The binder in this study, a minibinder of 72 residues, was modelled against a thioesterase family protein from Stappiaceae. The surface it covered combined an exposed β-strand, with which a binder strand could pair through backbone hydrogen bonds, and a neighbouring helical face with both greasy and polar side chains. Beside these lay a patch built from tyrosine, leucine, valine and proline, edged by charged residues. All the structures and outcomes below were computed, not measured: they are what a structure prediction model expects, and real binding may differ.

Target sequence: MSIAVSRQAFNVLPDWVDYNGHMGDFAYGIAFSRSVTALMEEIGLDESYRTENEATLYTLEMRIGYQRECHEGDTFTVGTRVLAVDVKRMHLYQEMLDESGERLAWCEQVLLHVARKSGQPKAAPFPPIVAARLEGLQRAQRDQPYPDWLNRRTGIG

Starting binder sequence: GIDFRADNLFLISITVRRYRDKDGERVTVIRFRFRFRDSDDDVFDPTTILYNSPFGFDRDELYAFLAAVIPH

Predicted structure:
């Protein structure tokens, strides 16, 4: 099943708000990061894979564009698109939307597949099945609008 | 799960930019860049952590953020 956008739902937790009652900048990052973990489950980089292969994704770049505040108890979703993939890296774009569909924030990430080789962490090619699923996700979203604030296909690098 | 501490991953820079989009909306962008020791594609100068905006992180918030989001 090819899904163009991976989606996750969230509530703004009490621990995510600052003294002004607003969701803190760090908490936006946590929500975006958890949404990457959900994508990893979808493509085969699940807990079993990570444990058995001593492998995971490392964040090489993360750009968060903050647009609107939200407050404790609010509900929002994060949608994740795979913009590009190469042998060992992926370029993701994410949007955080409130219940009305207005964008609260966006995120652009470049992530590297890292596995231990002889006990040392080393950049490694995606397994063939994972690579195929990433390429499928990238193709499925190719015709969706490309946000102007992204550095147009230069995120890997 | 894996209790991972971003081995061989180094924080290179944190930058903050502000602009107005085409609709006039104020946008703040925070960019985190890291270098993995074996990755040649992510070469940046070591940088200063910037706290010159209302969206800046204090030191404890930055540490908590990095610990929560870098390894998956």
């Amino acid at each position: 099943m090819s899904i163009a956008v991976s989606r996750q739902a969230f509530n703004v937790l009490p621990d995510w708000v600052d003294y002004n009652g607003h969701m803190g900048d760090f908490a936006y990052g946590i929500a975006f990061s958890r949404s990457v973990t959900a994508l990893m489950e979808e493509i085969g980089l699940d807990e079993s894979y990570r444990t058995e292969n001593e492998a995971t994704l490392y964040t090489l770049e993360m750009r968060i564009g903050y647009q609107r505040e939200c407050h404790e108890g609010d509900t929002f979703t994060v949608g994740t698109r795979v913009l590009a993939v190469d042998v060992k890296r992926m370029h993701l774009y994410q949007e955080m939307l409130d219940e009305s569909g207005e964008r609260l924030a966006w995120c652009e990430q470049v992530l590297l597949h890292v596995a231990r080789k002889s006990g040392q962490p080393k950049a490694a090619p995606f397994p063939p099945i994972v690579a195929a699923r990433l390429e499928g996700l990238q193709r499925a979203q190719r015709d969706q609008p490309y946000p102007d604030w992204l550095n147009r296909r230069t995120g890997i690098g | 799960g894996i209790d991972f501490r971003a081995d061989n991953l180094f924080l290179i820079s944190i930058t903050v930019r502000r602009y107005r989009d085409k609709d006039g909306e104020r946008v703040t962008v925070i960019r985190f860049r890291f270098r993995f020791r074996d990755s040649d594609d992510d070469v940046f100068d070591p940088t200063t952590i910037l706290y010159n905006s209302p969206f800046g992180f204090d030191r404890d918030e930055l540490y908590a953020f990095l610990a929560a989001v870098i390894p998956h």

In the starting design, the binder's second strand ran beside target residues Leu60 to Tyr66. Thr28, Ile30, Phe32 and Phe34 of the binder formed backbone hydrogen bonds with Tyr66, Ile64, Met62 and Leu60. Binder Phe36 filled the patch around Tyr58, Leu112, Val114 and Pro121. Binder Phe65, Val69 and His72 covered the helical face, and binder Arg31 formed a salt bridge with target Glu61. This design was the initial baseline, and each variant was compared with the baseline current at the time.

The opening variant carried F55A, in a binder loop facing the target's helices. It would seem that F55A left predicted affinity for the target where it was. Phe55 had rested against target Asp25, whereas alanine made no steady contact; binder Leu62 gained packing on Phe26. An aromatic ring gains little from an acidic neighbour, which may be why its loss was tolerated. The baseline was retained.

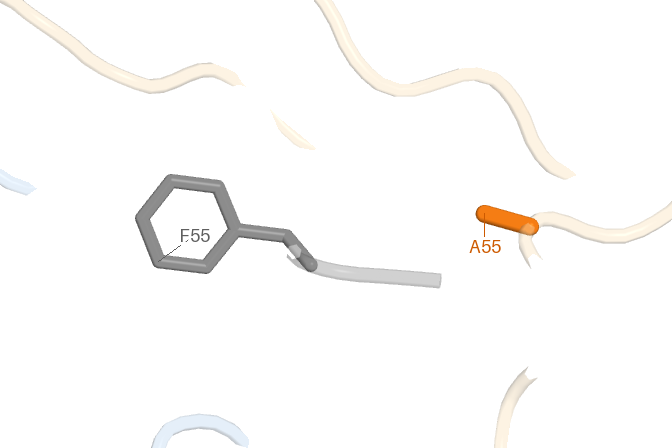
Close-up of F55A, with the old side chain in gray and the new one in orange; no target residue (blue) lies close enough to be drawn. In every panel, a dashed line is a polar contact in that particular model; the discussion ignores those that don't recur across predictions.

The next variant, F36L, altered the centre of the strand's hydrophobic contact. Under F36L, predicted affinity for the target held steady. Phe36 had touched Tyr58, Leu112, Val114, Pro121, Lys122 and Ala123; leucine kept only Tyr58, Pro121 and Lys122. Elsewhere, binder Asn8 gained a hydrogen bond to Gln120, while His72 exchanged its hydrogen bond to Ser33 for packing. Leucine is smaller but still hydrophobic, which plausibly limited the cost. The starting design remained the baseline.

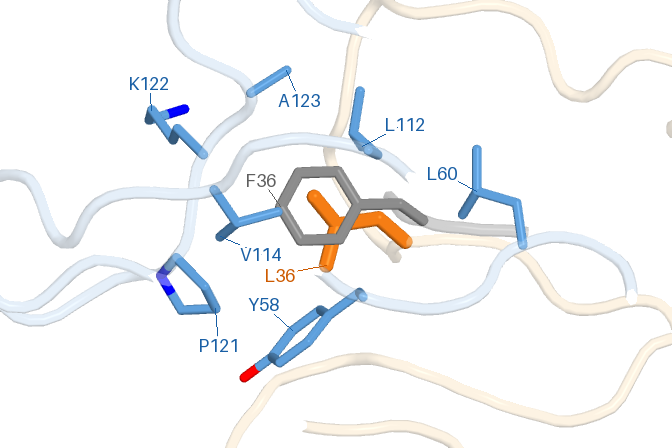
Close-up of F36L beside target residues Tyr58, Leu60, Leu112, Val114, Pro121, Lys122 and Ala123.

The same position then received tyrosine, as F36Y. Relative to the baseline, binding was predicted to persist unchanged. The new ring kept Tyr58, Leu112 and Val114 but gave up Pro121, Lys122 and Ala123, and the side chain of binder Asp38 gained a hydrogen bond to the backbone of Ala123. Tyrosine preserves the aromatic ring, a likely reason that much of the packing survived. The substitution was not carried forward.

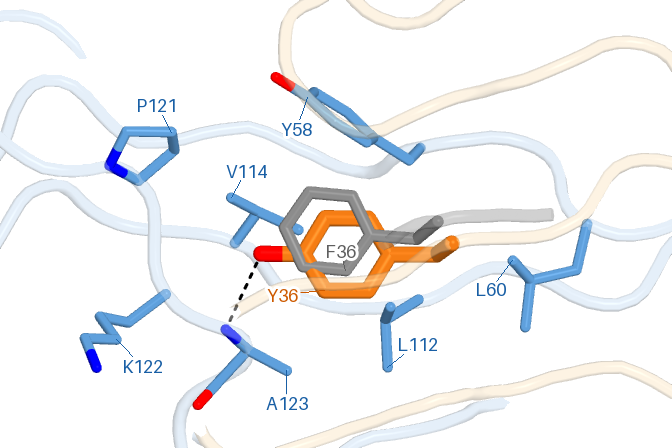
Close-up of F36Y beside target residues Tyr58, Leu60, Leu112, Val114, Pro121, Lys122 and Ala123.

Two residues earlier on the strand, the variant F34Y was modelled. Owing to F34Y, the complex was predicted to shift in pose, yet to stay about as strong as before. Phe34 had packed on Thr59 and Leu60 and paired with Leu60 through the backbone. Tyr34 packed on Tyr58 and Leu60, and its side chain hydrogen-bonded to the backbone of Thr59. Binder Val27, Thr28 and Val29 lost contacts with Gln67, Tyr66 and Trp106, while binder Glu25 gained polar contacts with Gln67 and Trp106. These exchanges may have offset one another. The baseline stood.

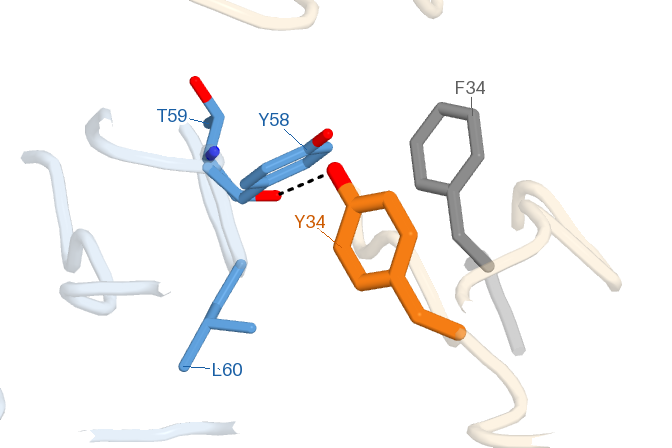
Close-up of F34Y beside target residues Tyr58, Thr59 and Leu60, with the old binder laid onto the new pose.

Position 34 was also changed to methionine, in F34M. The thing to know about F34M is that it was predicted to strengthen the interaction with the target, by a plain margin. Met34 kept both the backbone pairing and the packing on Leu60, though not the contact with Thr59, which binder Ile70 took up. The side chain of binder Asp7 gained a hydrogen bond to Tyr58, and His72 lost its own to Ser33. Methionine is hydrophobic and more flexible than phenylalanine, so it may have fitted beside Leu60 more easily. F34M was carried forward as the new baseline.

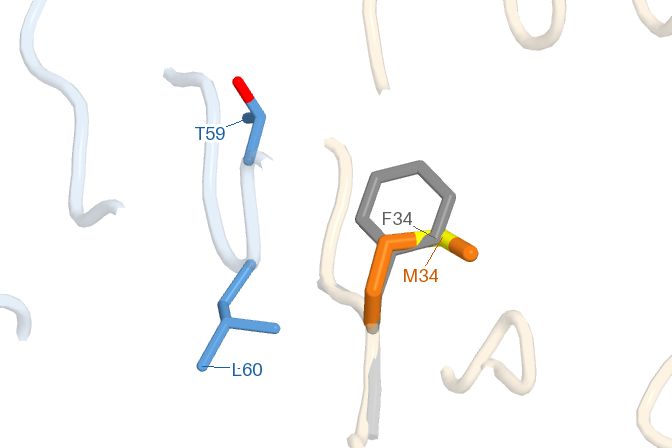
Close-up of F34M beside target residues Thr59 and Leu60.

On that background, L62F enlarged a side chain on the binder's helix. It would seem that L62F left predicted affinity for the target where it was. Leu62 had only grazed Phe26, whereas Phe62 packed against it. In exchange, Asp7 lost its hydrogen bond to Tyr58 and binder Phe65 its contact with Ile30. The added aromatic contact was probably balanced by such losses. The F34M design remained the baseline.

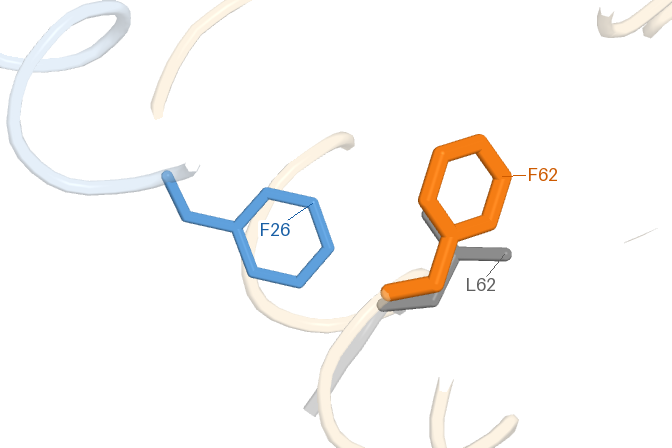
Close-up of L62F beside target residue Phe26.

The variant F32A removed a large side chain from the middle of the paired strand. Under F32A, predicted affinity for the target went down, plainly. Phe32 had packed on Met62 as well as pairing with it through the backbone; Ala32 kept the backbone bond alone. Asp7 also lost its side-chain contacts with Tyr58, though its backbone gained a hydrogen bond there. The loss of hydrophobic bulk against Met62 is the likeliest reason. The substitution was set aside.

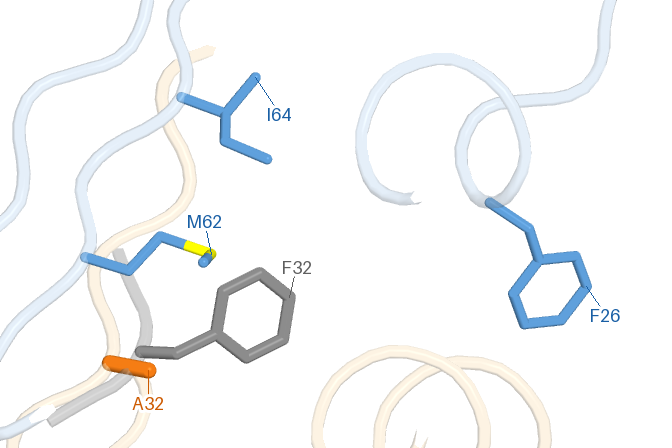
Close-up of F32A beside target residues Phe26, Met62 and Ile64.

Tyrosine at the same position gave the variant F32Y. Relative to the baseline, binding was predicted to persist unchanged. Tyr32 retained both the backbone pairing and the packing on Met62. Phe65 gained contact with Met62, and the backbone of Asp38 gained a hydrogen bond to Lys122. Tyrosine nearly matches phenylalanine in size and keeps its ring, consistent with the level result. The baseline was unaltered.

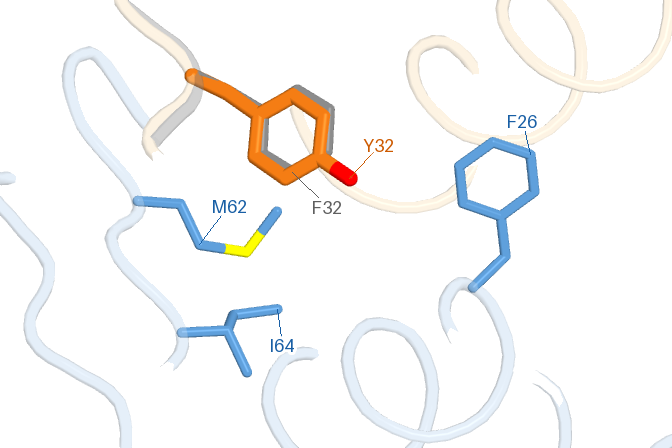
Close-up of F32Y beside target residues Phe26, Met62 and Ile64.

Near the binder's C-terminus, P71I replaced a proline in the closing loop. Owing to P71I, the complex was predicted to strengthen, again by a plain margin. Residue 71 packed on Tyr58 both before and after. Elsewhere, Phe55 gained contacts with Asp25 and Phe26, and Phe65 gained one with Met62, while the backbone of His72 lost its hydrogen bond to Arg50. The contacts at position 71 itself do not explain the gain. P71I joined F34M in the new baseline.

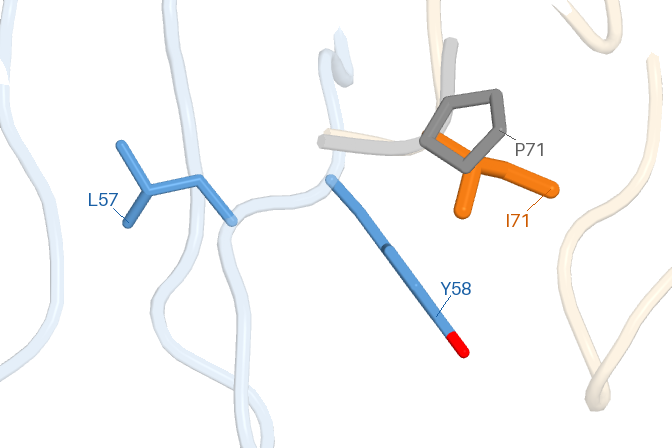
Close-up of P71I beside target residues Leu57 and Tyr58.

The variant D7V placed a hydrophobic side chain where a charged one had stood. The thing to know about D7V is that it was predicted to leave the interaction with the target alone. Asp7 had formed a hydrogen bond with Tyr58 and a salt bridge with Arg116; Val7 made only marginal contact with Tyr58, Arg116 and Pro121. Freeing a charged group from water has a cost, which may have cancelled much of the benefit of those bonds. Asp7 stayed in the baseline.

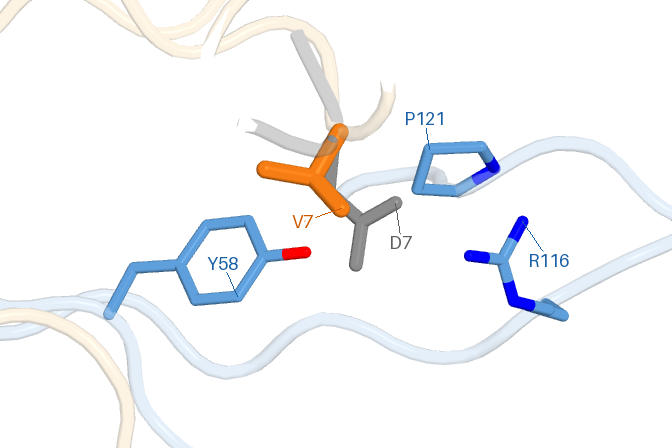
Close-up of D7V beside target residues Tyr58, Arg116 and Pro121.

At the end of the helix, I70A shortened a side chain facing Thr59. It would seem that I70A left predicted affinity for the target where it was. Ala70 kept the backbone hydrogen bond with Thr59 but lost the packing. Phe55 and Phe65 also lost contacts, with Phe26 and Met62 respectively. The surviving backbone bond may have mattered more than the side chain. The baseline did not change.

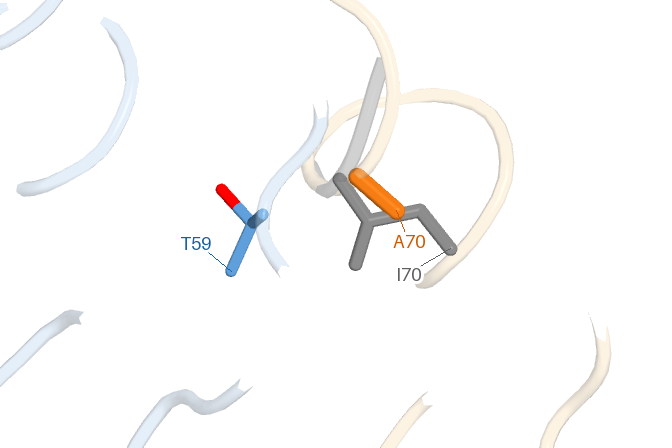
Close-up of I70A beside target residue Thr59.

K22Y altered a loop at the margin of the interface. Under K22Y, predicted affinity for the target held steady. Lys22 had come only marginally near Asp148, and Tyr22 made no steady contact at all. Although lysine and aspartate carry opposite charges, so slight a contact probably contributed little. The substitution was not retained.

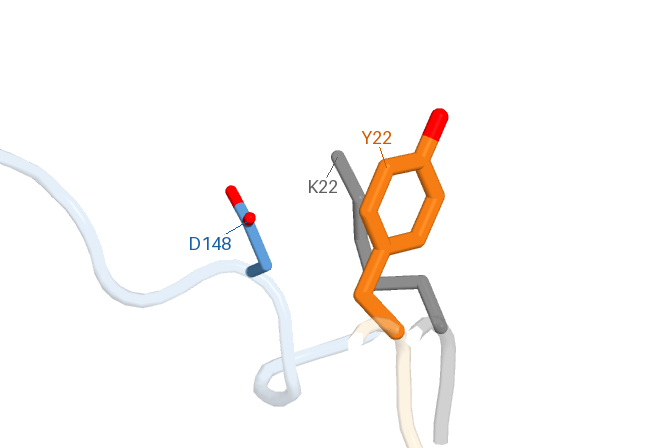
Close-up of K22Y beside target residue Asp148.

At the start of the paired strand, V27T exchanged a hydrophobic side chain for a polar one of similar size. Relative to the baseline, binding was predicted to persist unchanged. Thr27 still packed on Gly65 and Gln67 and added a hydrogen bond to Gln67. That bond may have merely replaced one with water, leaving no net advantage. Val27 remained in the baseline.

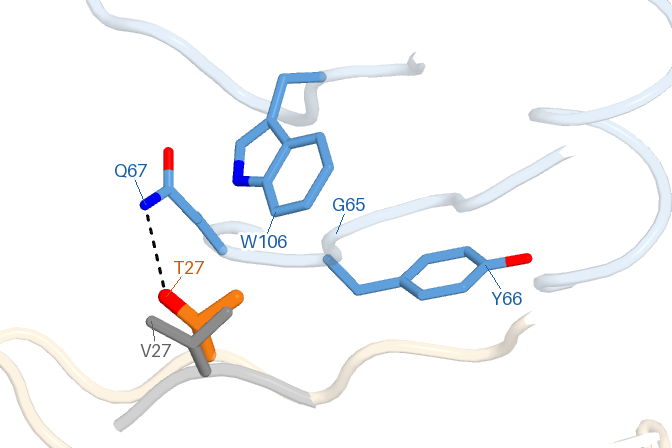
Close-up of V27T beside target residues Gly65, Tyr66, Gln67 and Trp106.

The variant I70L returned to the end of the helix. Owing to I70L, the complex was predicted to change little, staying about as strong as before. Leu70 kept both the backbone bond and the packing on Thr59, while Phe65 lost contacts with Gly29 and Met62. Leucine and isoleucine are equally large and similarly hydrophobic, which fits the level outcome. The baseline was kept.

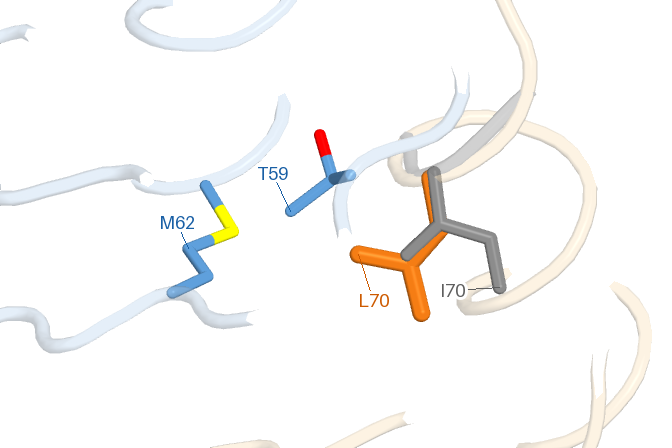
Close-up of I70L beside target residues Thr59 and Met62.

D38L removed a negative charge from the loop after the strand. The thing to know about D38L is that it was predicted to weaken the interaction with the target, plainly. Asp38 had formed a salt bridge with Lys122; Leu38 packed on Pro121 instead. Asp7 and Leu9 lost packing on Tyr58, and Phe36 lost Leu112, despite a new salt bridge between binder Arg33 and Glu61. Losing the charge opposite Lys122 is a reasonable explanation. Asp38 was kept.

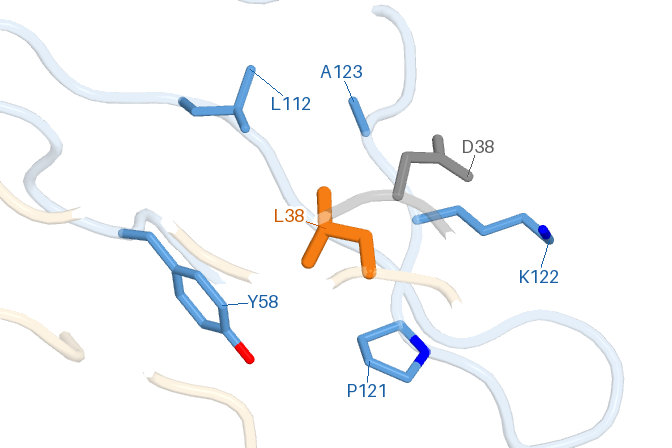
Close-up of D38L beside target residues Tyr58, Leu112, Pro121, Lys122 and Ala123.

V27G then stripped the side chain from position 27. It would seem that V27G left predicted affinity for the target where it was. Val27 had packed on Gly65 and Gln67, whereas Gly27 had only a slight contact with Tyr66; the backbone of Val69 also lost a hydrogen bond to Ser33. The valine side chain probably added little at this edge. The baseline stood.

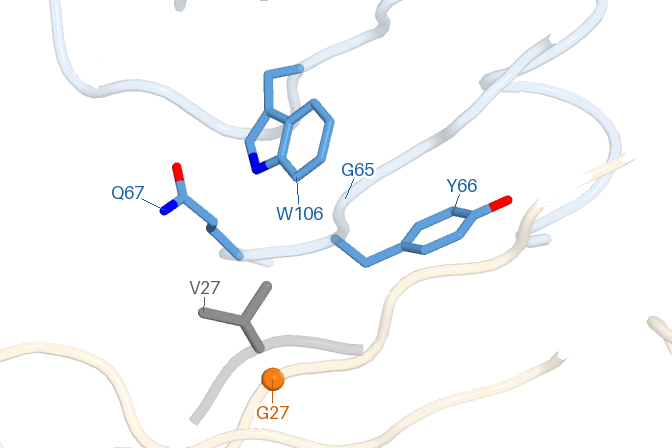
Close-up of V27G beside target residues Gly65, Tyr66, Gln67 and Trp106.

F36Y was modelled again, now with Met34 and Ile71 present. Under F36Y, predicted affinity for the target held steady. Tyr36 kept Tyr58, Leu112 and Val114 and its side chain hydrogen-bonded to the backbone of Pro121, but packing on Pro121, Lys122 and Ala123 was lost, as was the salt bridge between Asp7 and Arg116. The added polar contact may have been offset by these losses. Phe36 was retained.

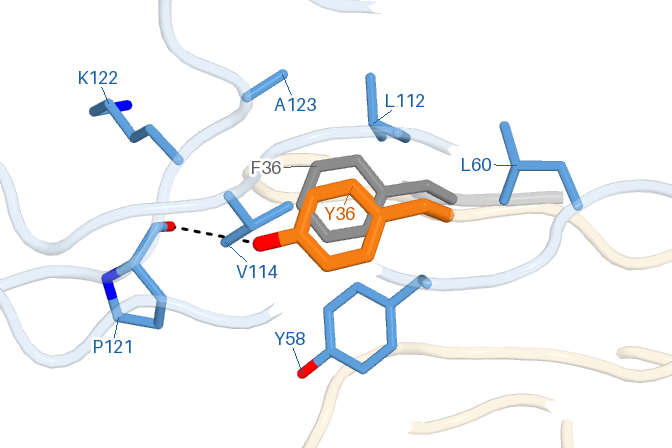
Close-up of F36Y, on the background containing Met34 and Ile71, beside target residues Tyr58, Leu60, Leu112, Val114, Pro121, Lys122 and Ala123.

The best design overall was therefore the starting sequence with F34M + P71I, predicted to bind far more strongly than the start.

Final binder sequence: GIDFRADNLFLISITVRRYRDKDGERVTVIRFRMRFRDSDDDVFDPTTILYNSPFGFDRDELYAFLAAVIIH

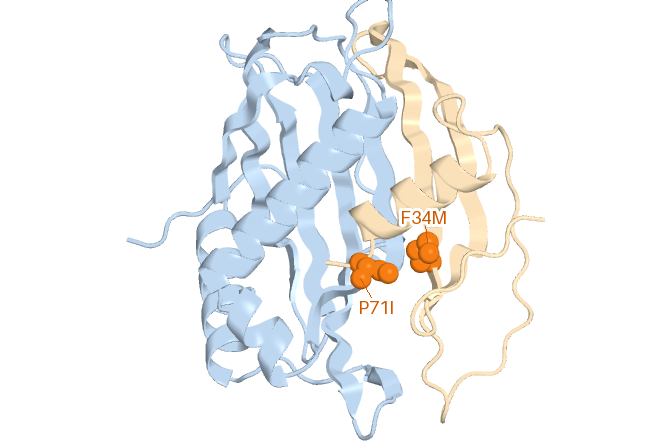
The whole final complex, with the target in pale blue, the binder in pale orange and the side chains that differ from the start as orange spheres.

Taken together, the predictions favored a binder that pairs its strand with target residues Leu60 to Tyr66 and sets hydrophobic side chains along it. Position 32 needed bulk against Met62: phenylalanine and tyrosine served equally, and alanine was worse. Position 34, beside Leu60, favored methionine over phenylalanine, while tyrosine brought no gain over phenylalanine. Position 36 suited a sizeable hydrophobic or aromatic side chain, with phenylalanine, leucine and tyrosine ranking alike. Position 71, against Tyr58, favored isoleucine over proline, for reasons the contacts leave open. Position 38 called for aspartate near Lys122, and leucine there is best avoided.

Other positions were more forgiving. Valine at 7, alanine or leucine at 70, threonine or glycine at 27, and tyrosine at 22 made no clear difference, nor did alanine at 55 or phenylalanine at 62 on the earlier backgrounds. An added hydrogen bond or aromatic contact was thus no guarantee of a predicted gain. Arg31 opposite Glu61, and Phe65, Val69 and His72 over the helical face, made extensive contacts in the final model, but none was varied, so their importance remains an inference.